# Side-chain requirements for a minibinder against a Priestia GNAT acetyltransferase

An exposed strand bordered by hydrophobic, aromatic and acidic side chains poses a mixed chemical problem: a partner must satisfy backbone hydrogen bonds and cover nonpolar surface without stranding polar groups. Here that site belonged to a GNAT family acetyltransferase from Priestia, and the partner was a 63-residue minibinder. All structures and binding effects described here were computed, not measured.

Target sequence: MKTEVRLLTDEDLKEAAIIYTNVFSARPWNEPWSINTAYARLYDISKTPGYIGIGYFHSENNKLTGFIVGNEEQWANYKTFYVNEICVLSSTQQTGIGTSFYLSLTSYLYKKK

Starting binder sequence: PKRYRFPATEEGLEKMDAAISEALMKLANAPKRKRLIINISDKLTDANGEEYYDVEIEFPDDQ

Predicted complex (target, then binder):
Amino acid sequence: MKTEVRLLTDEDLKEAAIIYTNVFSARPWNEPWSINTAYARLYDISKTPGYIGIGYFHSENNKLTGFIVGNEEQWANYKTFYVNEICVLSSTQQTGIGTSFYLSLTSYLYKKK
Amino acid sequence: PKRYRFPATEEGLEKMDAAISEALMKLANAPKRKRLIINISDKLTDANGEEYYDVEIEFPDDQ
Repeated sequence: MKTEVRLLTDEDLKEAAIIYTNVFSARPWNEPWSINTAYARLYDISKTPGYIGIGYFHSENNKLTGFIVGNEEQWANYKTFYVNEICVLSSTQQTGIGTSFYLSLTSYLYKKK
Repeated sequence: PKRYRFPATEEGLEKMDAAISEALMKLANAPKRKRLIINISDKLTDANGEEYYDVEIEFPDDQ
């Protein structure tokens, strides 16, 4: 399976909300999300100062399969990144593929271009 | 919290990525919601002129 990692756009948040709802409404979390309330949460995160959202997309159909959203703050000579949400479809949790997704975050935490 | 020092080399950055990836994977698979905080320093230089990053990875709820 070929994948692409990139920054989430505002348009991606609708797809992210569907994934978020499916994942966190199921075991073991069993949280009472709807697509609308999940979208509201992700939208609010996306408007937080220092926001960074990263998505994991299937290359052939461009479907979102996982994401990380959080915010970065300056603290002395450190950047502190708070992971606000992480969400990965169980069908994409294969060895190597999940690691590739997580490996891209460090680049964004240092390379803000 | 786990504390690391990574050389600012290709190999050092690969190890930094691996440490952060492990923490993210642990978070993604956690059966209860947890907080994860990742602290990464600016690029620093030691007394010998070698560049590095200090990194701290925290799961504050695991205390």

In the starting model, the binder's first helix lay against target residues including Ile86 and Tyr102, its second strand paired with the target's strand at Lys79 to Val83, and the connecting loop reached target Trp29. Each variant was made from the working design, the best so far, and compared with it. Mutated residues always belong to the binder.

## 1. Lys32 to Tyr

Mutating Lys32 to Tyr left predicted binding essentially unchanged. Both side chains only grazed target Trp29, suggesting that this loop position contributed little. Binder Ala30 lost its backbone hydrogen bond to that tryptophan, and the starting design was retained.

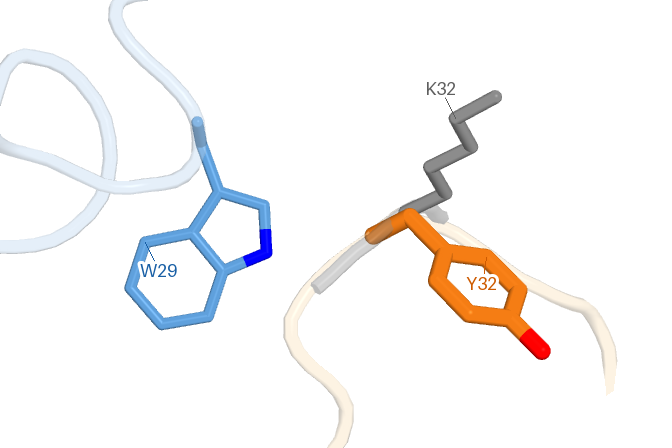
Lys32 to Tyr beside target Trp29, with the old side chain gray, the new one orange and target residues blue. Only one of the repeated predictions is pictured each time, with dashes for its possible hydrogen bonds; some don't hold up in repeat predictions, and the text doesn't count them.

## 2. Leu36 to Arg

Leu36 to Arg was predicted to diminish binding sharply. Arginine kept the backbone pairing and packing with target Val83, but placing a charge against this nonpolar residue was probably costly. Farther along, binder Asp42 lost its backbone bond to target Asn77.

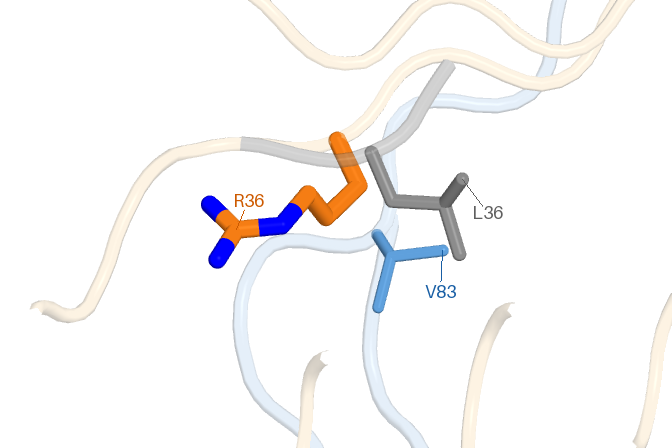
Leu36 to Arg beside target Val83.

## 3. Leu24 to Phe and Leu27 to Gln

The variant combining Leu24 to Phe with Leu27 to Gln ranked worse. Phenylalanine still met target Ile68, Val83, Ile86 and Tyr102 but lost Leu105, while glutamine kept Ile86 and lost Val83. Either mutation could have loosened the helix's hydrophobic packing.

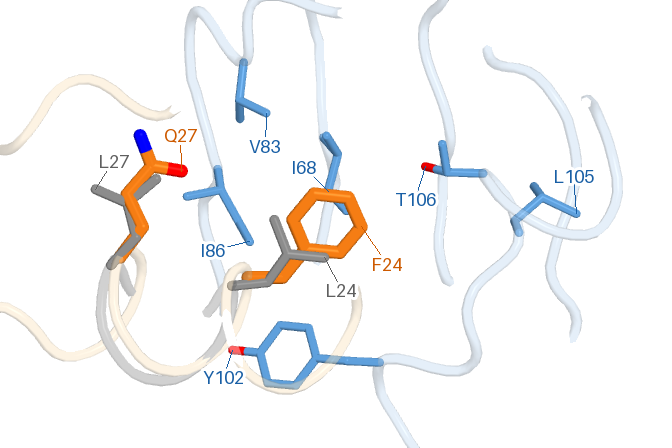
Leu24 to Phe and Leu27 to Gln near target Ile68, Val83, Ile86, Tyr102 and Leu105.

## 4. Asn39 to Thr

Predicted affinity increased when Asn39 became Thr. Threonine preserved the hydrogen bond to target Thr80 and packed against Tyr78 rather than Thr80. Its branched side chain also suits strands, which may have steadied the pairing. This variant became the working design.

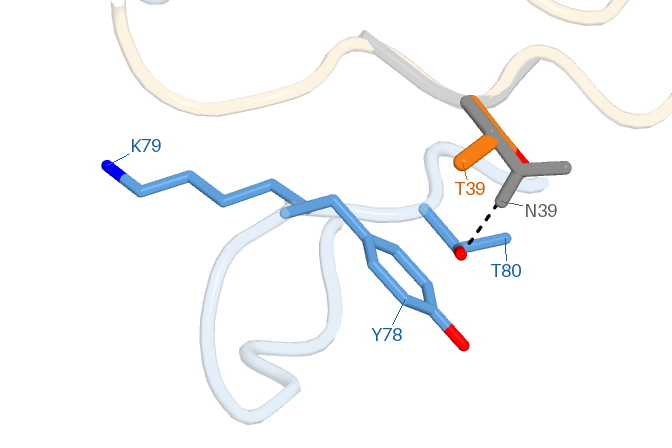
Asn39 to Thr beside target Tyr78, Lys79 and Thr80.

## 5. Leu24 to Val

Leu24 to Val was computed to be unfavorable. In the working design, leucine reached target Ile68 and Ile86, whereas valine packed only on Tyr102. The shorter side chain apparently could not fill the same space, so hydrophobicity alone seemed insufficient.

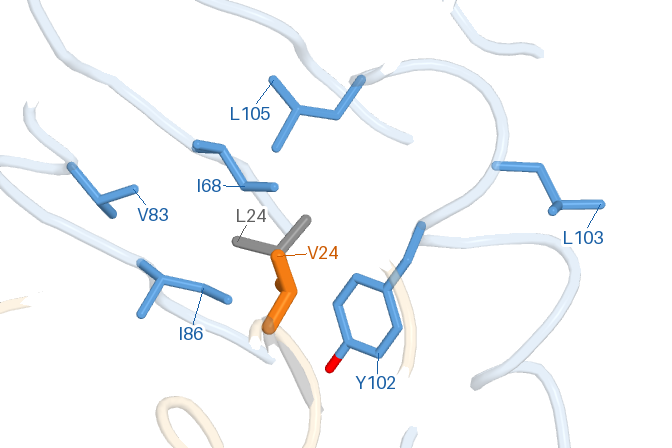
Leu24 to Val near target Ile68, Ile86 and Tyr102.

## 6. Leu24 to Gln and Ile37 to Val

With Leu24 changed to Gln and Ile37 to Val, predicted affinity decreased steeply. Glutamine retained target Ile86 but lost Ile68, while valine still packed on target Tyr82. An amide in nonpolar surroundings was the likelier liability, although neither mutation was tested alone.

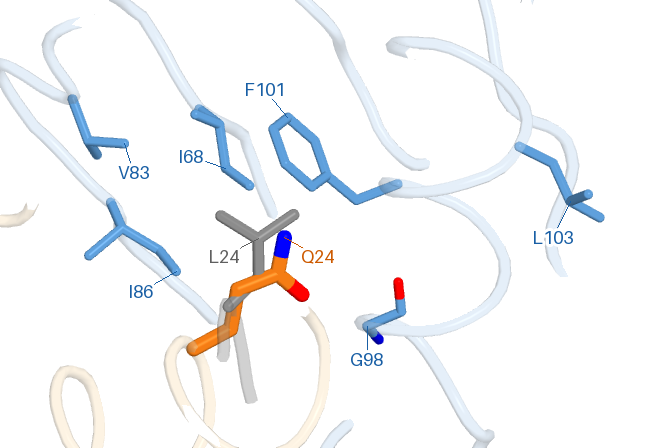
Leu24 to Gln near target Ile68, Val83 and Ile86.

## 7. Lys32 to Met and Arg33 to Leu

Together, Lys32 to Met and Arg33 to Leu ranked far worse. Arg33 had formed salt bridges with target Glu31 and Glu85, hydrogen-bonded to Tyr20, and packed on Phe24 and Trp29. Neither new residue held a steady contact. Since position 32 had tolerated tyrosine, losing the arginine probably mattered most.

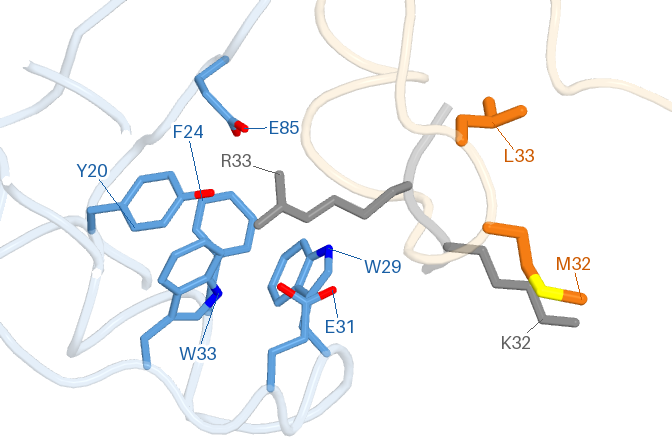
Lys32 to Met and Arg33 to Leu near target Tyr20, Phe24, Trp29, Glu31 and Glu85.

## 8. Ile20 to Leu and Ser21 to Asn

Ile20 to Leu with Ser21 to Asn was predicted to diminish binding. Position 20 remained marginal, brushing target Thr106 instead of Leu105. Asparagine packed on target Gly98 and Tyr102 but lacked serine's hydrogen bond to the Leu103 backbone. The two effects could not be separated.

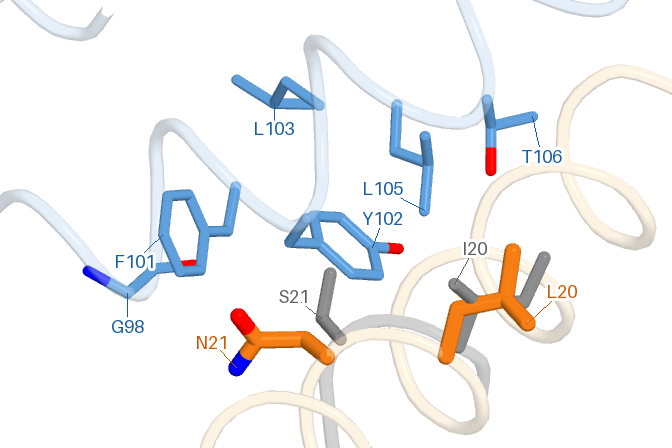
Ile20 to Leu and Ser21 to Asn near target Gly98, Tyr102, Leu103, Leu105 and Thr106.

## 9. Ala19 to Val and Ser21 to Asn

Pairing Ala19 to Val with Ser21 to Asn also ranked worse. Position 19 had no lasting target contact either way, and this time asparagine preserved both the Tyr102 packing and the bond to target Leu103. The contacts did not explain the result, though valine's lower helix propensity may have contributed.

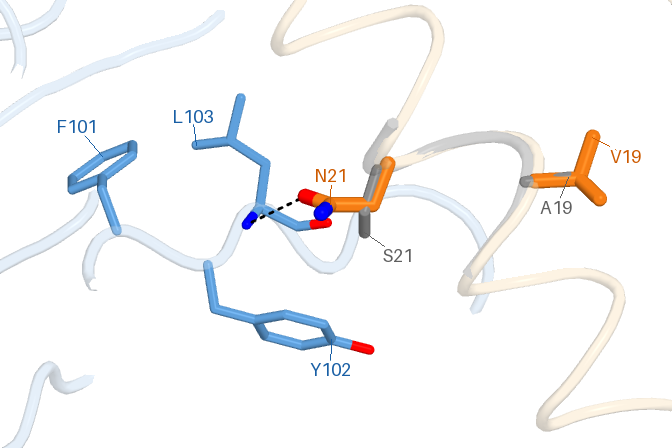
Ala19 to Val and Ser21 to Asn, with target Phe101, Tyr102 and Leu103.

## 10. Glu14 to Tyr and Leu24 to Asn

The combination of Glu14 to Tyr and Leu24 to Asn was computed to be strongly unfavorable. Position 14 engaged the target with neither side chain. Asparagine, like glutamine earlier, kept target Ile86 but lost Ile68, again suggesting that position 24 tolerated polarity poorly.

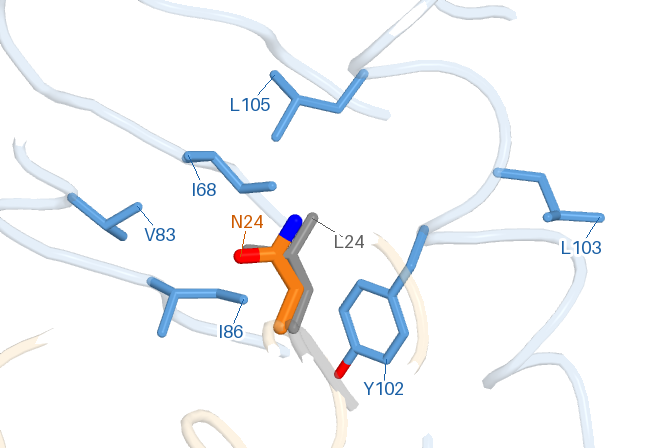
Leu24 to Asn near target Ile68, Val83 and Ile86.

## 11. Asp17 to Glu and Leu27 to Lys

Asp17 to Glu together with Leu27 to Lys was predicted to boost binding. Aspartate had hydrogen-bonded to target Thr106; the longer glutamate packed on Leu103, Thr106 and Tyr110 and bonded to that tyrosine. Lysine maintained leucine's contacts with target Val83 and Ile86, presumably through its hydrocarbon stem. Neither mutation could be credited alone, and both entered the working design.

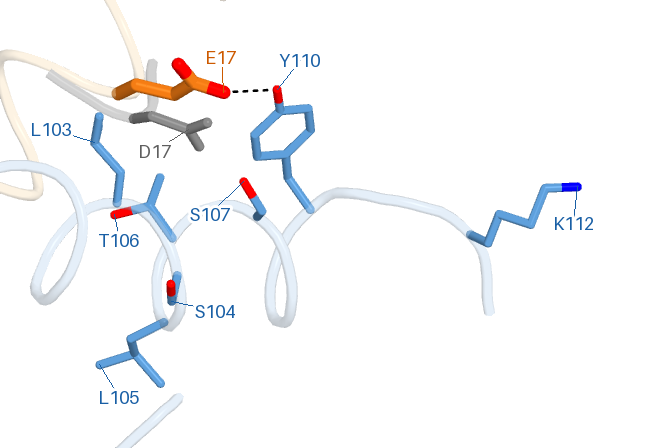
Asp17 to Glu near target Leu103, Thr106 and Tyr110.

## 12. Met16 to Val

Replacing Met16 with Val decreased predicted affinity. Methionine had packed on target Tyr110, which valine seemed too short to reach. Binder Glu17 also lost its packing and hydrogen bond with that tyrosine.

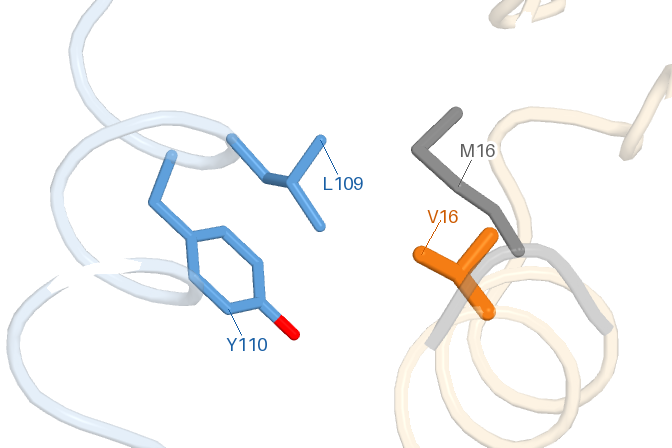
Met16 to Val near target Leu109 and Tyr110.

## 13. Met16 to Arg and Leu44 to Met

The variant carrying Met16 to Arg and Leu44 to Met ranked better. Arginine traded packing on target Tyr110 for a hydrogen bond to its backbone, while binder Ile20 gained packing on that residue. Met44 made only glancing contact with target Asn77, where leucine had no steady partner. Arginine's reach was a plausible but unisolated cause, and both mutations were carried forward.

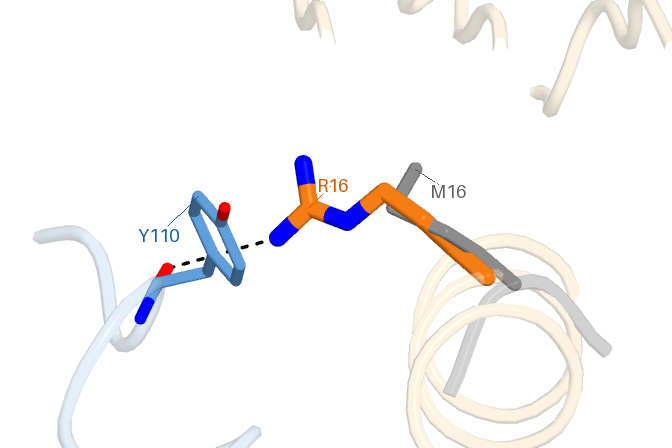
Met16 to Arg beside target Tyr110.

## 14. Arg16 to Gly and Arg33 to Ala

Arg16 to Gly plus Arg33 to Ala was predicted to diminish binding greatly. Glycine gave up the bond to target Tyr110 and may have weakened the helix. Alanine lost the whole network around target Glu31 and Glu85, as leucine had. Both losses could have contributed.

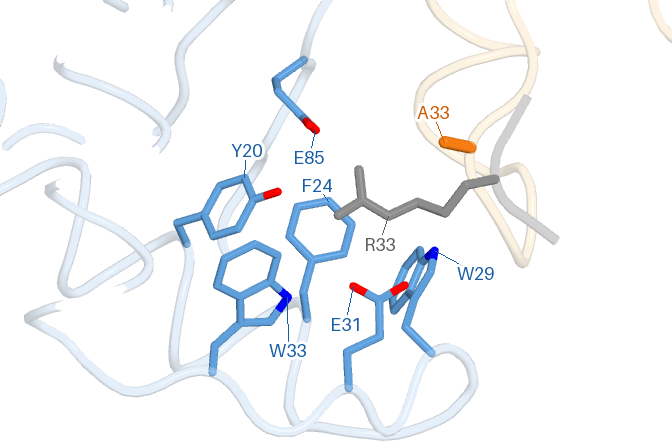
Arg33 to Ala near target Tyr20, Phe24, Trp29, Glu31 and Glu85.

## 15. Ala30 to Lys

Ala30 to Lys was computed to be unfavorable. The backbone hydrogen bond to target Trp29 survived, and lysine added no contact. Binder Arg33 now lay close to target Arg41, so repulsion between like charges was a possible, indirect explanation.

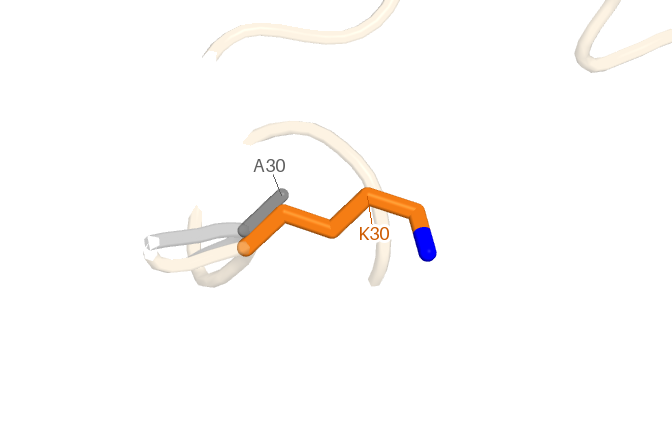
Ala30 to Lys, with no target residue near enough to be drawn.

## 16. Ser21 to Tyr

Predicted affinity decreased markedly with Ser21 to Tyr. Serine had hydrogen-bonded to target Thr106 and the Tyr102 backbone; tyrosine only packed on Gly98 and Tyr102. Binder Ile20 also lost contact with target Thr106 and Tyr110, suggesting that the bulky ring displaced the helix.

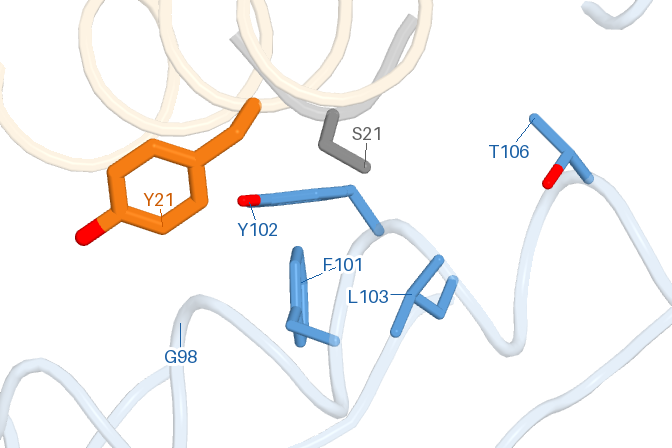
Ser21 to Tyr near target Gly98, Tyr102, Leu103 and Thr106.

## 17. Ala28 to Pro

The Ala28 to Pro variant ranked far worse. Proline kept target Ile86 but lost Tyr102, and binder Ala30 and Pro31 released target Trp29 and Pro28, respectively. Lacking a backbone amide hydrogen, proline probably distorted the helix end and the adjoining loop.

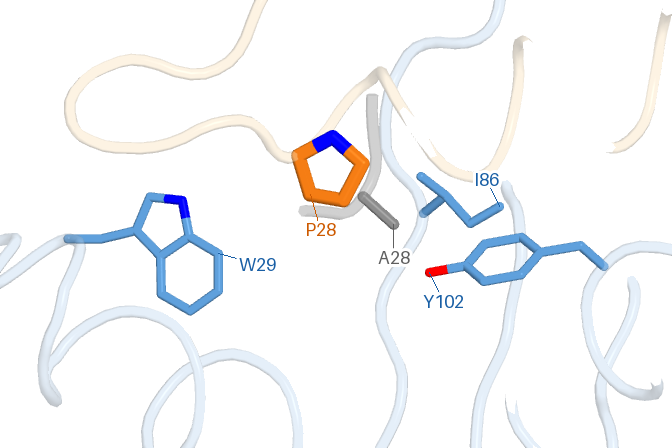
Ala28 to Pro near target Trp29, Ile86 and Tyr102.

## The final design and what the site favored

The best design overall was variant 13, combining Met16 to Arg, Asp17 to Glu, Leu27 to Lys, Asn39 to Thr and Leu44 to Met. It ranked far better than the starting design, and its interface was predicted with confidence.

Final binder sequence: PKRYRFPATEEGLEKREAAISEALMKKANAPKRKRLIITISDKMTDANGEEYYDVEIEFPDDQ

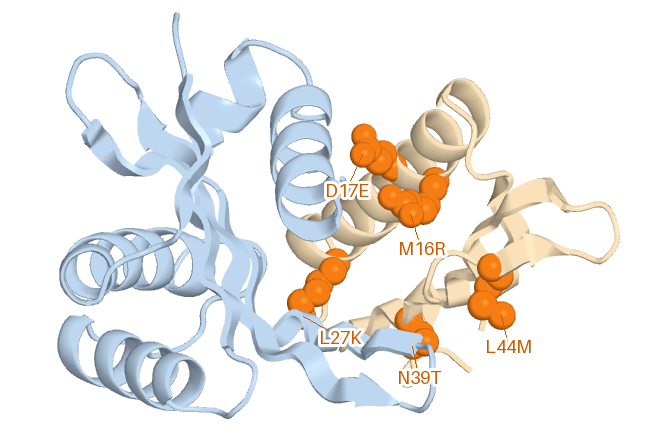
The final complex, with the target pale blue, the binder pale orange and side chains differing from the start as orange spheres.

Along the binder's helix, the predictions favored leucine at 24, filling the space by target Ile68, Val83 and Ile86, and small residues at 21 and 28, namely serine and alanine. They favored long side chains at 16 and 17, arginine and glutamate, near target Thr106 to Tyr110. Position 27 accommodated lysine, which preserved its nonpolar contacts.

In the binder's loop, they favored Arg33, whose charge and length suited target Glu31, Glu85 and the neighboring aromatic residues. Along its strand, they favored continuous backbone pairing, nonpolar Leu36 against target Val83, and Thr39 beside target Tyr78 and Thr80.

The computed results argued against shorter or polar residues at 24, bulk at 21, valine at 16, proline at 28, lysine at 30, arginine at 36 and removal of Arg33. The evidence on polarity at 24 and on Arg33 came only from paired mutations and was correspondingly less certain.